Researcher: The target is a tRNA_anti-like domain from Bacteroidota: MLKKRKFFWWGILLLLMIGISWGYYLYQKPHQSAAGESANVTIEADSLYTQYASNEKACDGKYMGKVLEVSGKLAEIQRNGPSEVWILATNGAGGGGINCQLFTGEKVPEPRPKPGDKVTIKGRCTGWLVMDVTLSDCVVEK
The starting binder is a nanobody, numbered sequentially along its chain: EVQLVESGGGLVQAGGSLRLSCVASGIISPNTRTAWYRQPPGNERDWVATIAAGDTAYADSVKGRFTVSRDNAKNTLYLQMNSLEPEDTATYYCWDRKNMIWGQGTLVTVSS

Predicted complex (target, then binder):
């Protein structure tokens, strides 16, 4: 009688521990780069910027959360510790651009591109911030 | 033609403060993305801070110590540098994203 009640409570405890461990595992999953993902859309930096500048809400519906392959001229590289943001130039007013946050630790093709070079960057669109289109988990291609 | 001229660099003791200025010749929109970069001796030029349309961003190494601002009436970008450390020793450059141009740089030396 007491043995059966102890097994019942130990079964409940085991299920709770499995659930906690599963939840902890899901919470700890690392961010993934876009390197292995096929682009949903291939687009030029100027075109992407112009669309977002015209109608942010429509572009969020079209592009937000999708993997974009964006081509354009590299305007600047902003380093912040191990993090790098590569900004693609556009014809936008005030030097508007495509803000591409590289996936941390992602290898860049050699020879390493410099500002002024044409590059293609694949990343997940996160929308519009501070008058730039933003991409995350980016990788630099060819 | 737009040109950028930095000034305000010099020698300062650790813990001190310095304000850099960058004066633009020509017409610059209030929304123009402008930035400060620095090049420590023997190292690559590295990003410090950016300002666009009143919004600012900072490298983690300077956040809380440096403040970027702009006076649009004077076409002037400022970098207020407080709590300076010897690691802040560098030539400081301003940069305009639209025209992709640099200033000539101003040297900041922080002594221990």
């Amino acid at each position: 009688m007491l043995k059966k009640r102890k097994f019942f409570w130990w079964g409940i405890l085991l299920l709770l521990m499995i659930g906690i461990s599963w939840g902890y595992y899901l919470y700890q999953k690392p961010h993934q780069s876009a390197a292995g993902e096929s682009a949903n859309v291939t687009i030029e930096a100027d075109s992407l910027y112009t669309q977002y500048a015209s109608n942010e809400k429509a572009c969020d519906g079209k592009y937000m959360g999708k993997v974009l392959e964006v081509s354009g001229k590299l305007a600047e590289i902003q380093r912040n510790g191990p993090s790098e943001v590569w900004i693609l130039a556009t014809n936008g007013a005030g030097g508007g651009g495509i803000n591409c946050q590289l996936f941390t630790g992602e290898k860049v093709p050699e020879p390493r591109p410099k500002p002024g070079d044409k590059v293609t960057i694949k990343g997940r669109c996160t929308g519009w911030l501070v008058m730039d289109v933003t991409l995350s988990d980016c990788v630099v291609e060819k | 033609e737009v040109q950028l001229v930095e000034s305000g660099g010099g020698l300062v003791q650790a813990g001190g403060s310095l304000r850099l200025s960058c004066v633009a010749s020509g017409i610059i929109s209030p929304n123009t993305r402008t930035a400060w970069y620095r090049q420590p001796p023997g190292n690559e030029r590295d990003w410090v801070a950016t300002i666009a349309a009143g919004d600012t961003a900072y490298a983690d190494s300077v956040k809380g110590r440096f403040t970027v601002s702009r006076d649009n009436a004077k076409n002037t970008l400022y970098l207020q540098m407080n709590s300076l450390e010897p690691e802040d020793t560098a030539t400081y450059y301003c940069w305009d994203r639209k025209n992709m141009i640099w200033g000539q740089g101003t040297l900041v030396t922080v002594s221990s």
How does it sit?

Modeller: All the structures and outcomes here are computed, so real binding may differ. The nanobody lies across a target strand running from Ala75 to Asn80 and the loops beside it. Its Arg33, in CDR1, lies along the glycine-rich loop at Gly94 to Gly96, touches Met131 and forms a salt bridge with Asp132. In CDR3, Arg97 pairs with the target's Glu76 and Asp132, while Trp95 rests against Glu76 and Met100 against Ala75 and Pro115.

The framework joins in: Tyr37 hydrogen-bonds to Glu76, Trp47 leans on Gln78, Glu44 and Asp46 pair with Arg79, and Asp60 holds Asn80.

Researcher: What does R33K/Y58D do?

Modeller: Computed binding goes down sharply, and the variant has no reliable placement. Lysine keeps the charge of the binder's Arg33 but lacks the flat guanidinium group, which can donate hydrogen bonds in several directions. Tyr58, in CDR2, only grazes the target's Asn80, so position 33 is the likelier cause, though the swaps aren't separated.

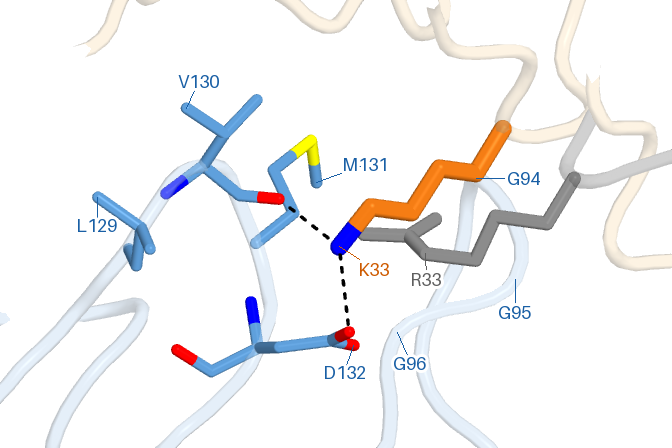
R33K near the target's Gly94 to Gly96, Met131 and Asp132, with the old side chain gray, the new one orange and target residues blue. Only one of the repeated predictions is pictured each time, with dashes for its possible hydrogen bonds; some don't hold up in repeat predictions, and the text doesn't count them.

Researcher: And T32S, in CDR1?

Modeller: Computed binding goes up, making this the current lead. Serine is threonine minus a methyl group, and either one just brushes the target's Gly94. The binder's Arg97 gains a contact with Ala75, but the contacts offer little else to explain the gain.

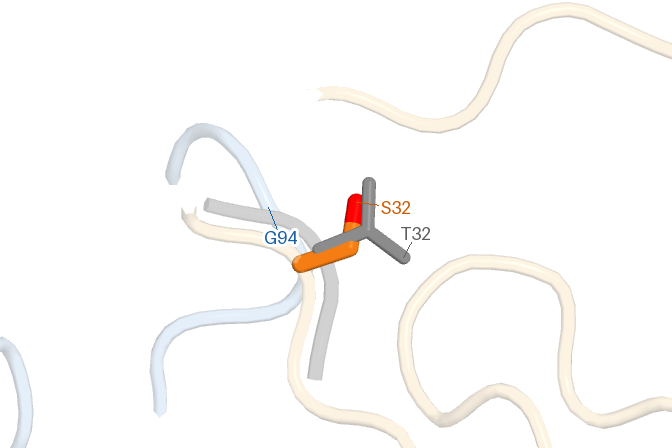
T32S beside the target's Gly94.

Researcher: What about S29R/D55E/R97P on top of that?

Modeller: Computed binding goes up, and all three swaps pass into the current lead. Arg29, in CDR1, reaches the target's Ala93, while Glu55, in CDR2, skims Val130 as aspartate does. Pro97 keeps the Ala75 contact but gives up the salt bridges to Glu76 and Asp132.

The binder's Arg33 now pairs with Glu76 as well as Asp132, letting go of Met131, and Ser32 settles against Gly94. Glu44 loses its bridge to Arg79. One arginine may be enough for this acidic patch, but no single swap can take the credit.

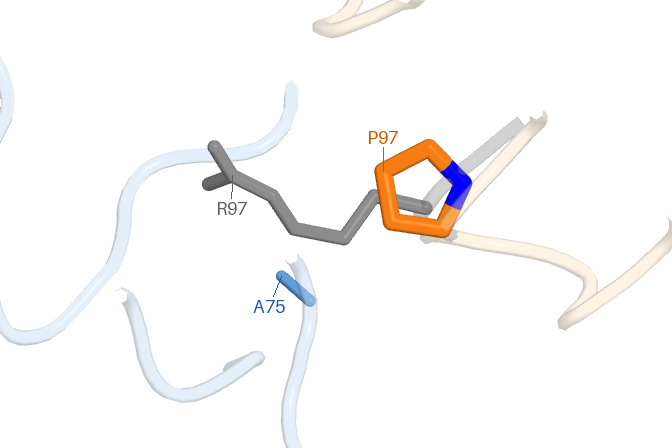
R97P beside the target's Ala75, with the old binder laid onto the new pose.

Researcher: How does E55S/K98Q fare?

Modeller: Computed binding goes down, so neither swap is kept. In the current lead, CDR3's Lys98 hydrogen-bonds to the backbone of the target's Asn91. The shorter, neutral glutamine finds no lasting partner, and neither does Ser55. The binder's Ser32 also comes away from Gly94, so a looser hold on that loop may be the cost.

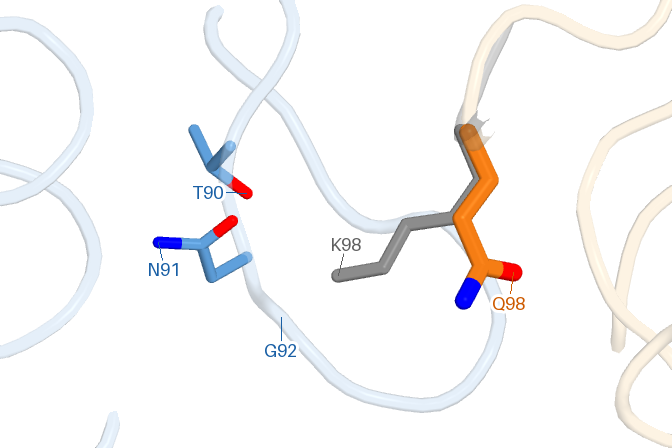
K98Q near the target's Thr90, Asn91 and Gly92.

Researcher: What happens with P97W/M100Q in CDR3?

Modeller: Computed binding goes down a long way. Trp97 touches much more of the target than proline, including Glu76, Ile87 and Ala89, but the whole pose shifts. The binder's Arg33 loses its packing against Glu76 and its backbone bond to Gly94. Gln100 only grazes Ala75, whereas methionine in the current lead rests on Lys73 and Gly116. New framework contacts with Arg79 don't compensate, so extra contact is apparently no help if it displaces the rest.

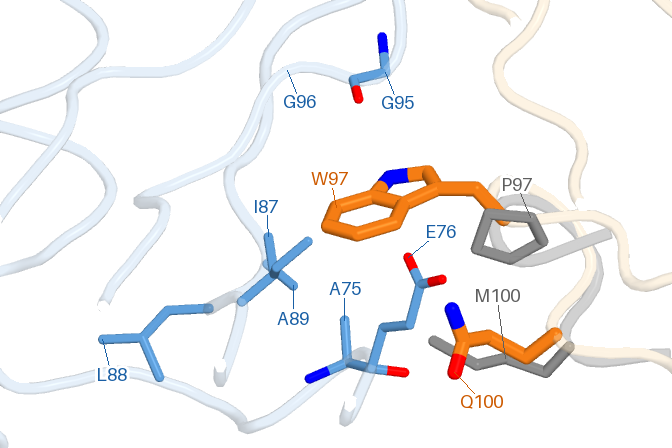
P97W/M100Q with the target's Ala75, Glu76, Ile87 and Ala89, the old binder laid onto the new pose.

Researcher: And S32N/A52V?

Modeller: Computed binding goes up, and this becomes the current lead. In CDR2, Ala52 hardly reaches the target's Met131, whereas valine nestles against both Met131 and Gly95. A small branched hydrophobe plausibly suits the space between a methionine and bare glycine backbone.

Asn32 has no steady contact, but the binder's Asn31 takes over at Gly94. Arg33 gives up its backbone bond to Gly94 and its packing against Ile87 and Gly95. Valine is the more obvious explanation, though it isn't tested alone.

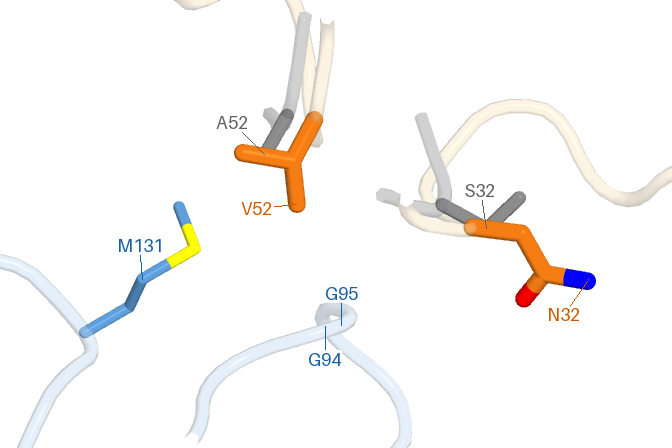
A52V and S32N near the target's Gly94, Gly95 and Met131.

Researcher: What does K98H change?

Modeller: Computed binding stays about level, and the current lead keeps lysine. Lys98 by now only brushes the target's Asn91, and histidine makes no persistent contact, so there seems little to lose here. The binder's Arg33 drops its hydrogen bond to the Gly95 backbone without evident cost.

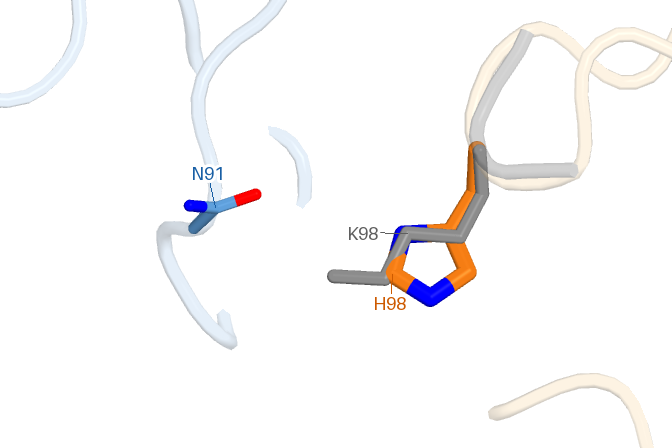
K98H near the target's Asn91.

Researcher: What about R33P?

Modeller: Computed binding goes down steeply, with no dependable pose. The binder's Arg33 bridges Glu76 and Asp132 and bonds to the Gly95 backbone. Proline offers no charge, reach or hydrogen-bond donor, and it constrains the loop. This swap comes alone, so it is direct evidence that the prediction depends on this position.

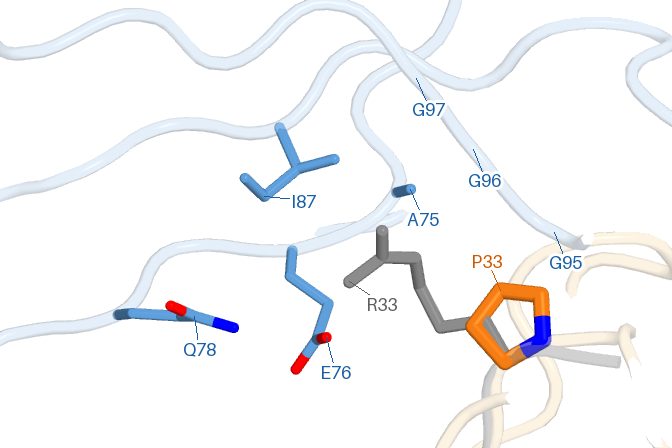
R33P near the target's Glu76, Ile87 and Gly95, with the variant laid onto the earlier design's pose.

Researcher: And V52P?

Modeller: Computed binding goes down heavily, and the nanobody finds no settled position. Proline is close to valine in size, but its ring removes the backbone NH and restricts the chain. It may distort CDR2 and spoil the fit against the target's Gly95 and Met131.

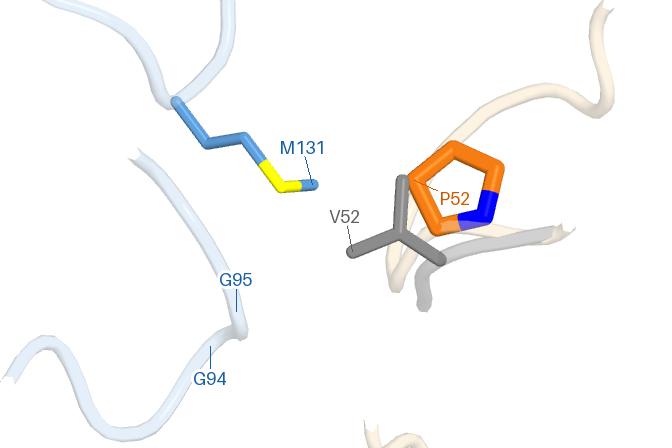
V52P near the target's Gly94, Gly95 and Met131, with the variant laid onto the earlier design's pose.

Researcher: How does T50D/P97I/K98R come out?

Modeller: Computed binding goes down by a wide margin, leaving no trustworthy pose. In the current lead, CDR2's Thr50 hydrogen-bonds to the target's Glu76, so aspartate would put one negative charge against another. That repulsion is a reasonable suspect. Ile97 also changes the residue against Ala75, and Arg98 the one near Asn91, so the blame can't be assigned.

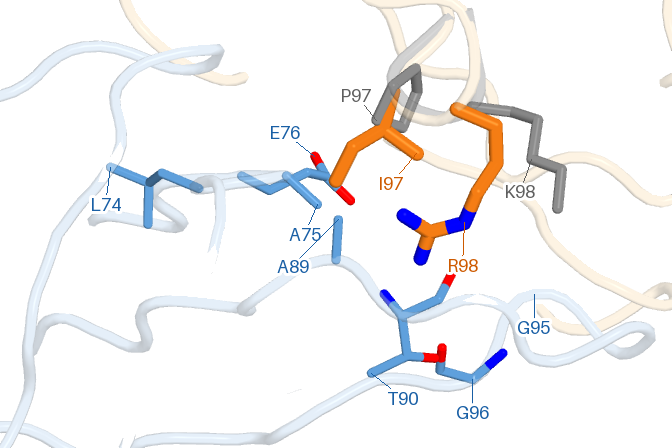
K98R and P97I near the target's Ala75, Glu76 and Ala89, with the variant laid onto the earlier design's pose.

Researcher: What of R33Y/A59E?

Modeller: There is a large fall in computed binding, and the placement is uncertain. Tyrosine can donate a hydrogen bond, but it cannot form Arg33's salt bridges to the target's Glu76 and Asp132. Glu59 replaces a CDR2 alanine at the edge of Arg79 and Asn80, and its own effect can't be read.

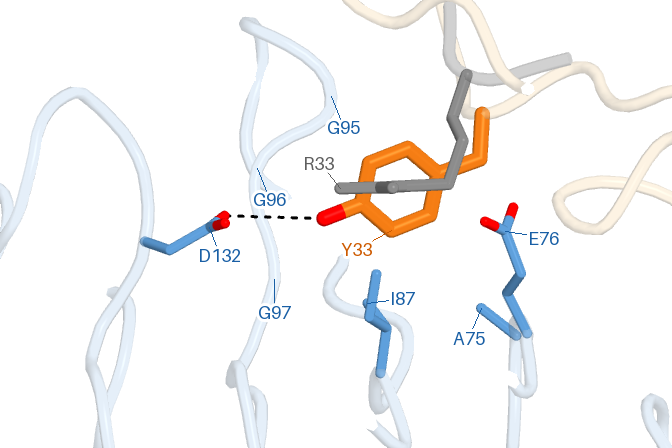
R33Y near the target's Glu76, Ile87, Gly95 and Asp132.

Researcher: And N31S/R33S/Y58K?

Modeller: Computed binding goes down drastically, again without a credible pose. Ser33 is neutral and too short to span the target's acidic pair. Ser31 shortens the residue lying against Gly94, and Lys58 alters a marginal contact with Asn80. Losing arginine could be enough, since lysine, proline, tyrosine and serine at position 33 all accompany the same collapse.

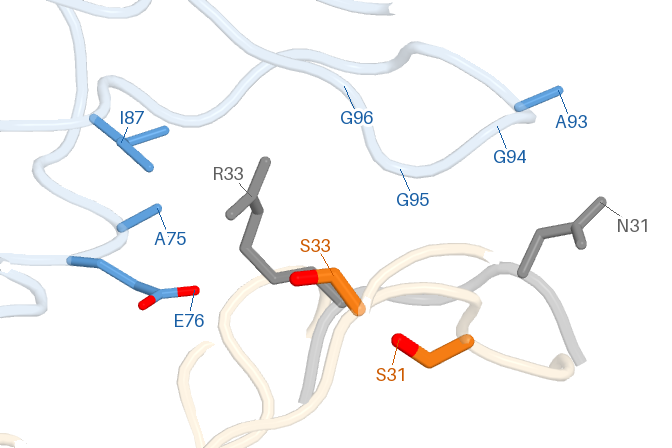
R33S and N31S near the target's Glu76 and Ala93 to Gly96.

Researcher: What does A35N/W95V/M100W do?

Modeller: Computed binding goes down severely, and no clear docking emerges. In the current lead, the binder's Trp95 bonds to the Ala75 backbone and covers Pro115 and Gly116. Valine has neither the indole NH nor the broad face for that. Trp100 adds bulk by the target's Lys73, and Asn35 enlarges a CDR1 residue next to Glu76. Any of these could contribute.

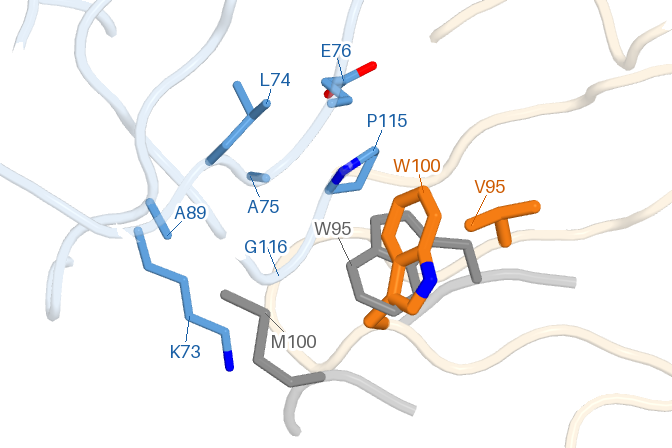
M100W and W95V near the target's Lys73, Ala75, Pro115 and Gly116.

Researcher: How about V52H/W95H?

Modeller: Computed binding goes down a great deal. His95 keeps the bond to the target's Ala75 backbone but no longer covers Pro115 and Gly116, which suggests that tryptophan's larger ring matters. His52 stays against Met131 and bonds to the Val130 backbone, but leaves Gly95. CDR1 rearranges its contacts along the glycine loop, while Glu76 loses its hydrogen bond from the binder's Tyr37 and its packing with Arg33.

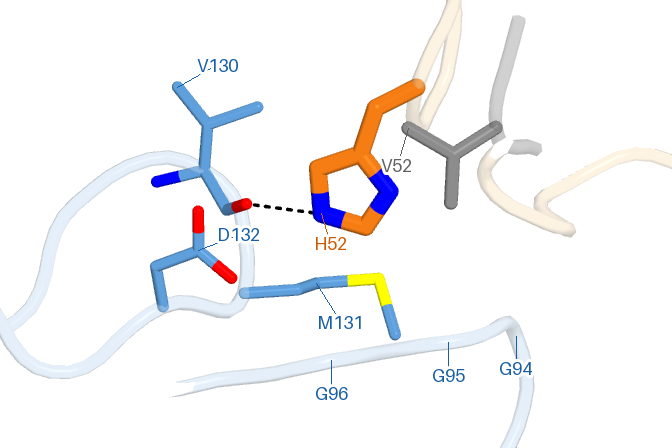
V52H near the target's Gly95, Val130 and Met131.

Researcher: And A35M by itself?

Modeller: Computed binding goes down markedly. Methionine presses against the target's Glu76, which alanine scarcely touches. The binder's Tyr37 loses its hydrogen bond to that glutamate, and Arg33 trades packing there for Ile87. The long nonpolar side chain appears to crowd a charged group that is already well partnered.

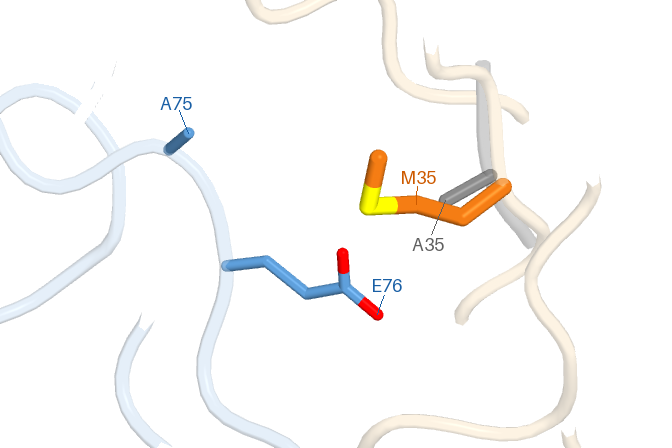
A35M beside the target's Ala75 and Glu76.

Researcher: What about A35S/A53G/A59G?

Modeller: Computed binding goes down, and the current lead stands. Ser35 hydrogen-bonds to the target's Glu76, and Trp47 moves against it too. However, Tyr37 loses its bond to Glu76, and Arg33 loses both its packing there and its bond to Gly95. Even a small addition at position 35 may disturb this network. In CDR2, Gly53 gives up most of alanine's contact with Met131, and Gly59 no longer brushes Arg79. The glycines could also loosen the loop.

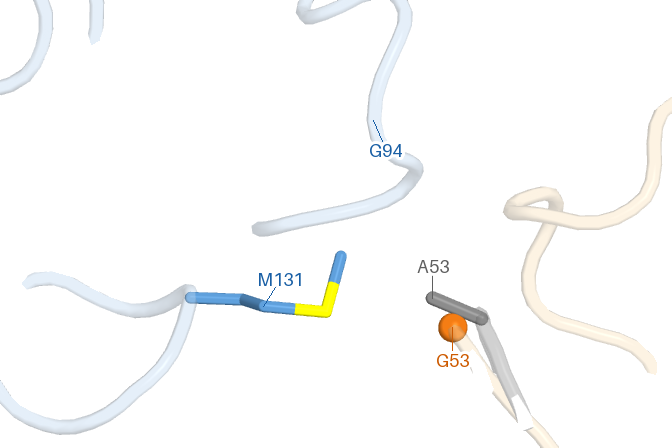
A53G near the target's Gly94 and Met131.

Researcher: And V52L/M100Q?

Modeller: Computed binding goes down substantially. Leu52 keeps the target's Met131 but loses Gly95, suggesting that valine's compact shape fits better. The polar Gln100 only skims Leu74, Pro115 and Gly116, where methionine lies firmly against Lys73 and Gly116. The binder's Asn31 also leaves Gly94. Arg33 regains its backbone bond to Gly94 and Glu55 meets Val130, but that isn't enough.

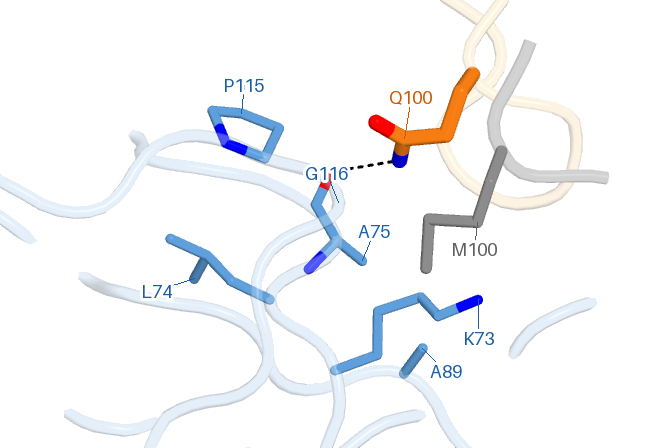
M100Q near the target's Lys73, Leu74, Pro115 and Gly116.

Researcher: Which design comes out best overall?

Modeller: The one carrying S29R/T32N/A52V/D55E/R97P. Its computed binding is far above that of the start, and its interface is confidently predicted.

Its sequence is: EVQLVESGGGLVQAGGSLRLSCVASGIIRPNNRTAWYRQPPGNERDWVATIVAGETAYADSVKGRFTVSRDNAKNTLYLQMNSLEPEDTATYYCWDPKNMIWGQGTLVTVSS

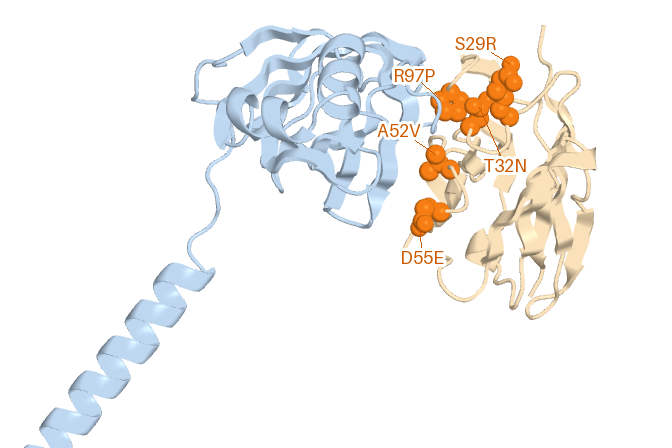
The final complex, with the target pale blue, the binder pale orange and side chains that differ from the start shown as orange spheres.

Researcher: What does this target want from a binder?

Modeller: Above all, the predictions favor an arginine at binder position 33, spanning the target's Glu76 and Asp132. Tyr37, Trp47 and Thr50 surround Glu76 with neutral hydrogen-bond donors, and a small alanine at 35 seems to leave them room.

On one side, the predictions favor compact hydrophobes, Val52 and Ala53, against Met131, with valine also reaching Gly95 and Asn31 lying on Gly94. On the other, they favor a broad aromatic donor, Trp95, and a flexible nonpolar Met100 over the target's Lys73, Pro115 and Gly116, with a compact Pro97 at Ala75. The framework's Asp60 holds Asn80. Several of these preferences rest on combined swaps, and others on contacts alone.

They argue against replacing Arg33, enlarging position 35, putting proline or a larger residue at 52 and, less certainly, placing an acid beside Glu76, shrinking Trp95 or making position 100 polar. A new contact is unlikely to help when it disturbs the existing hold on Glu76.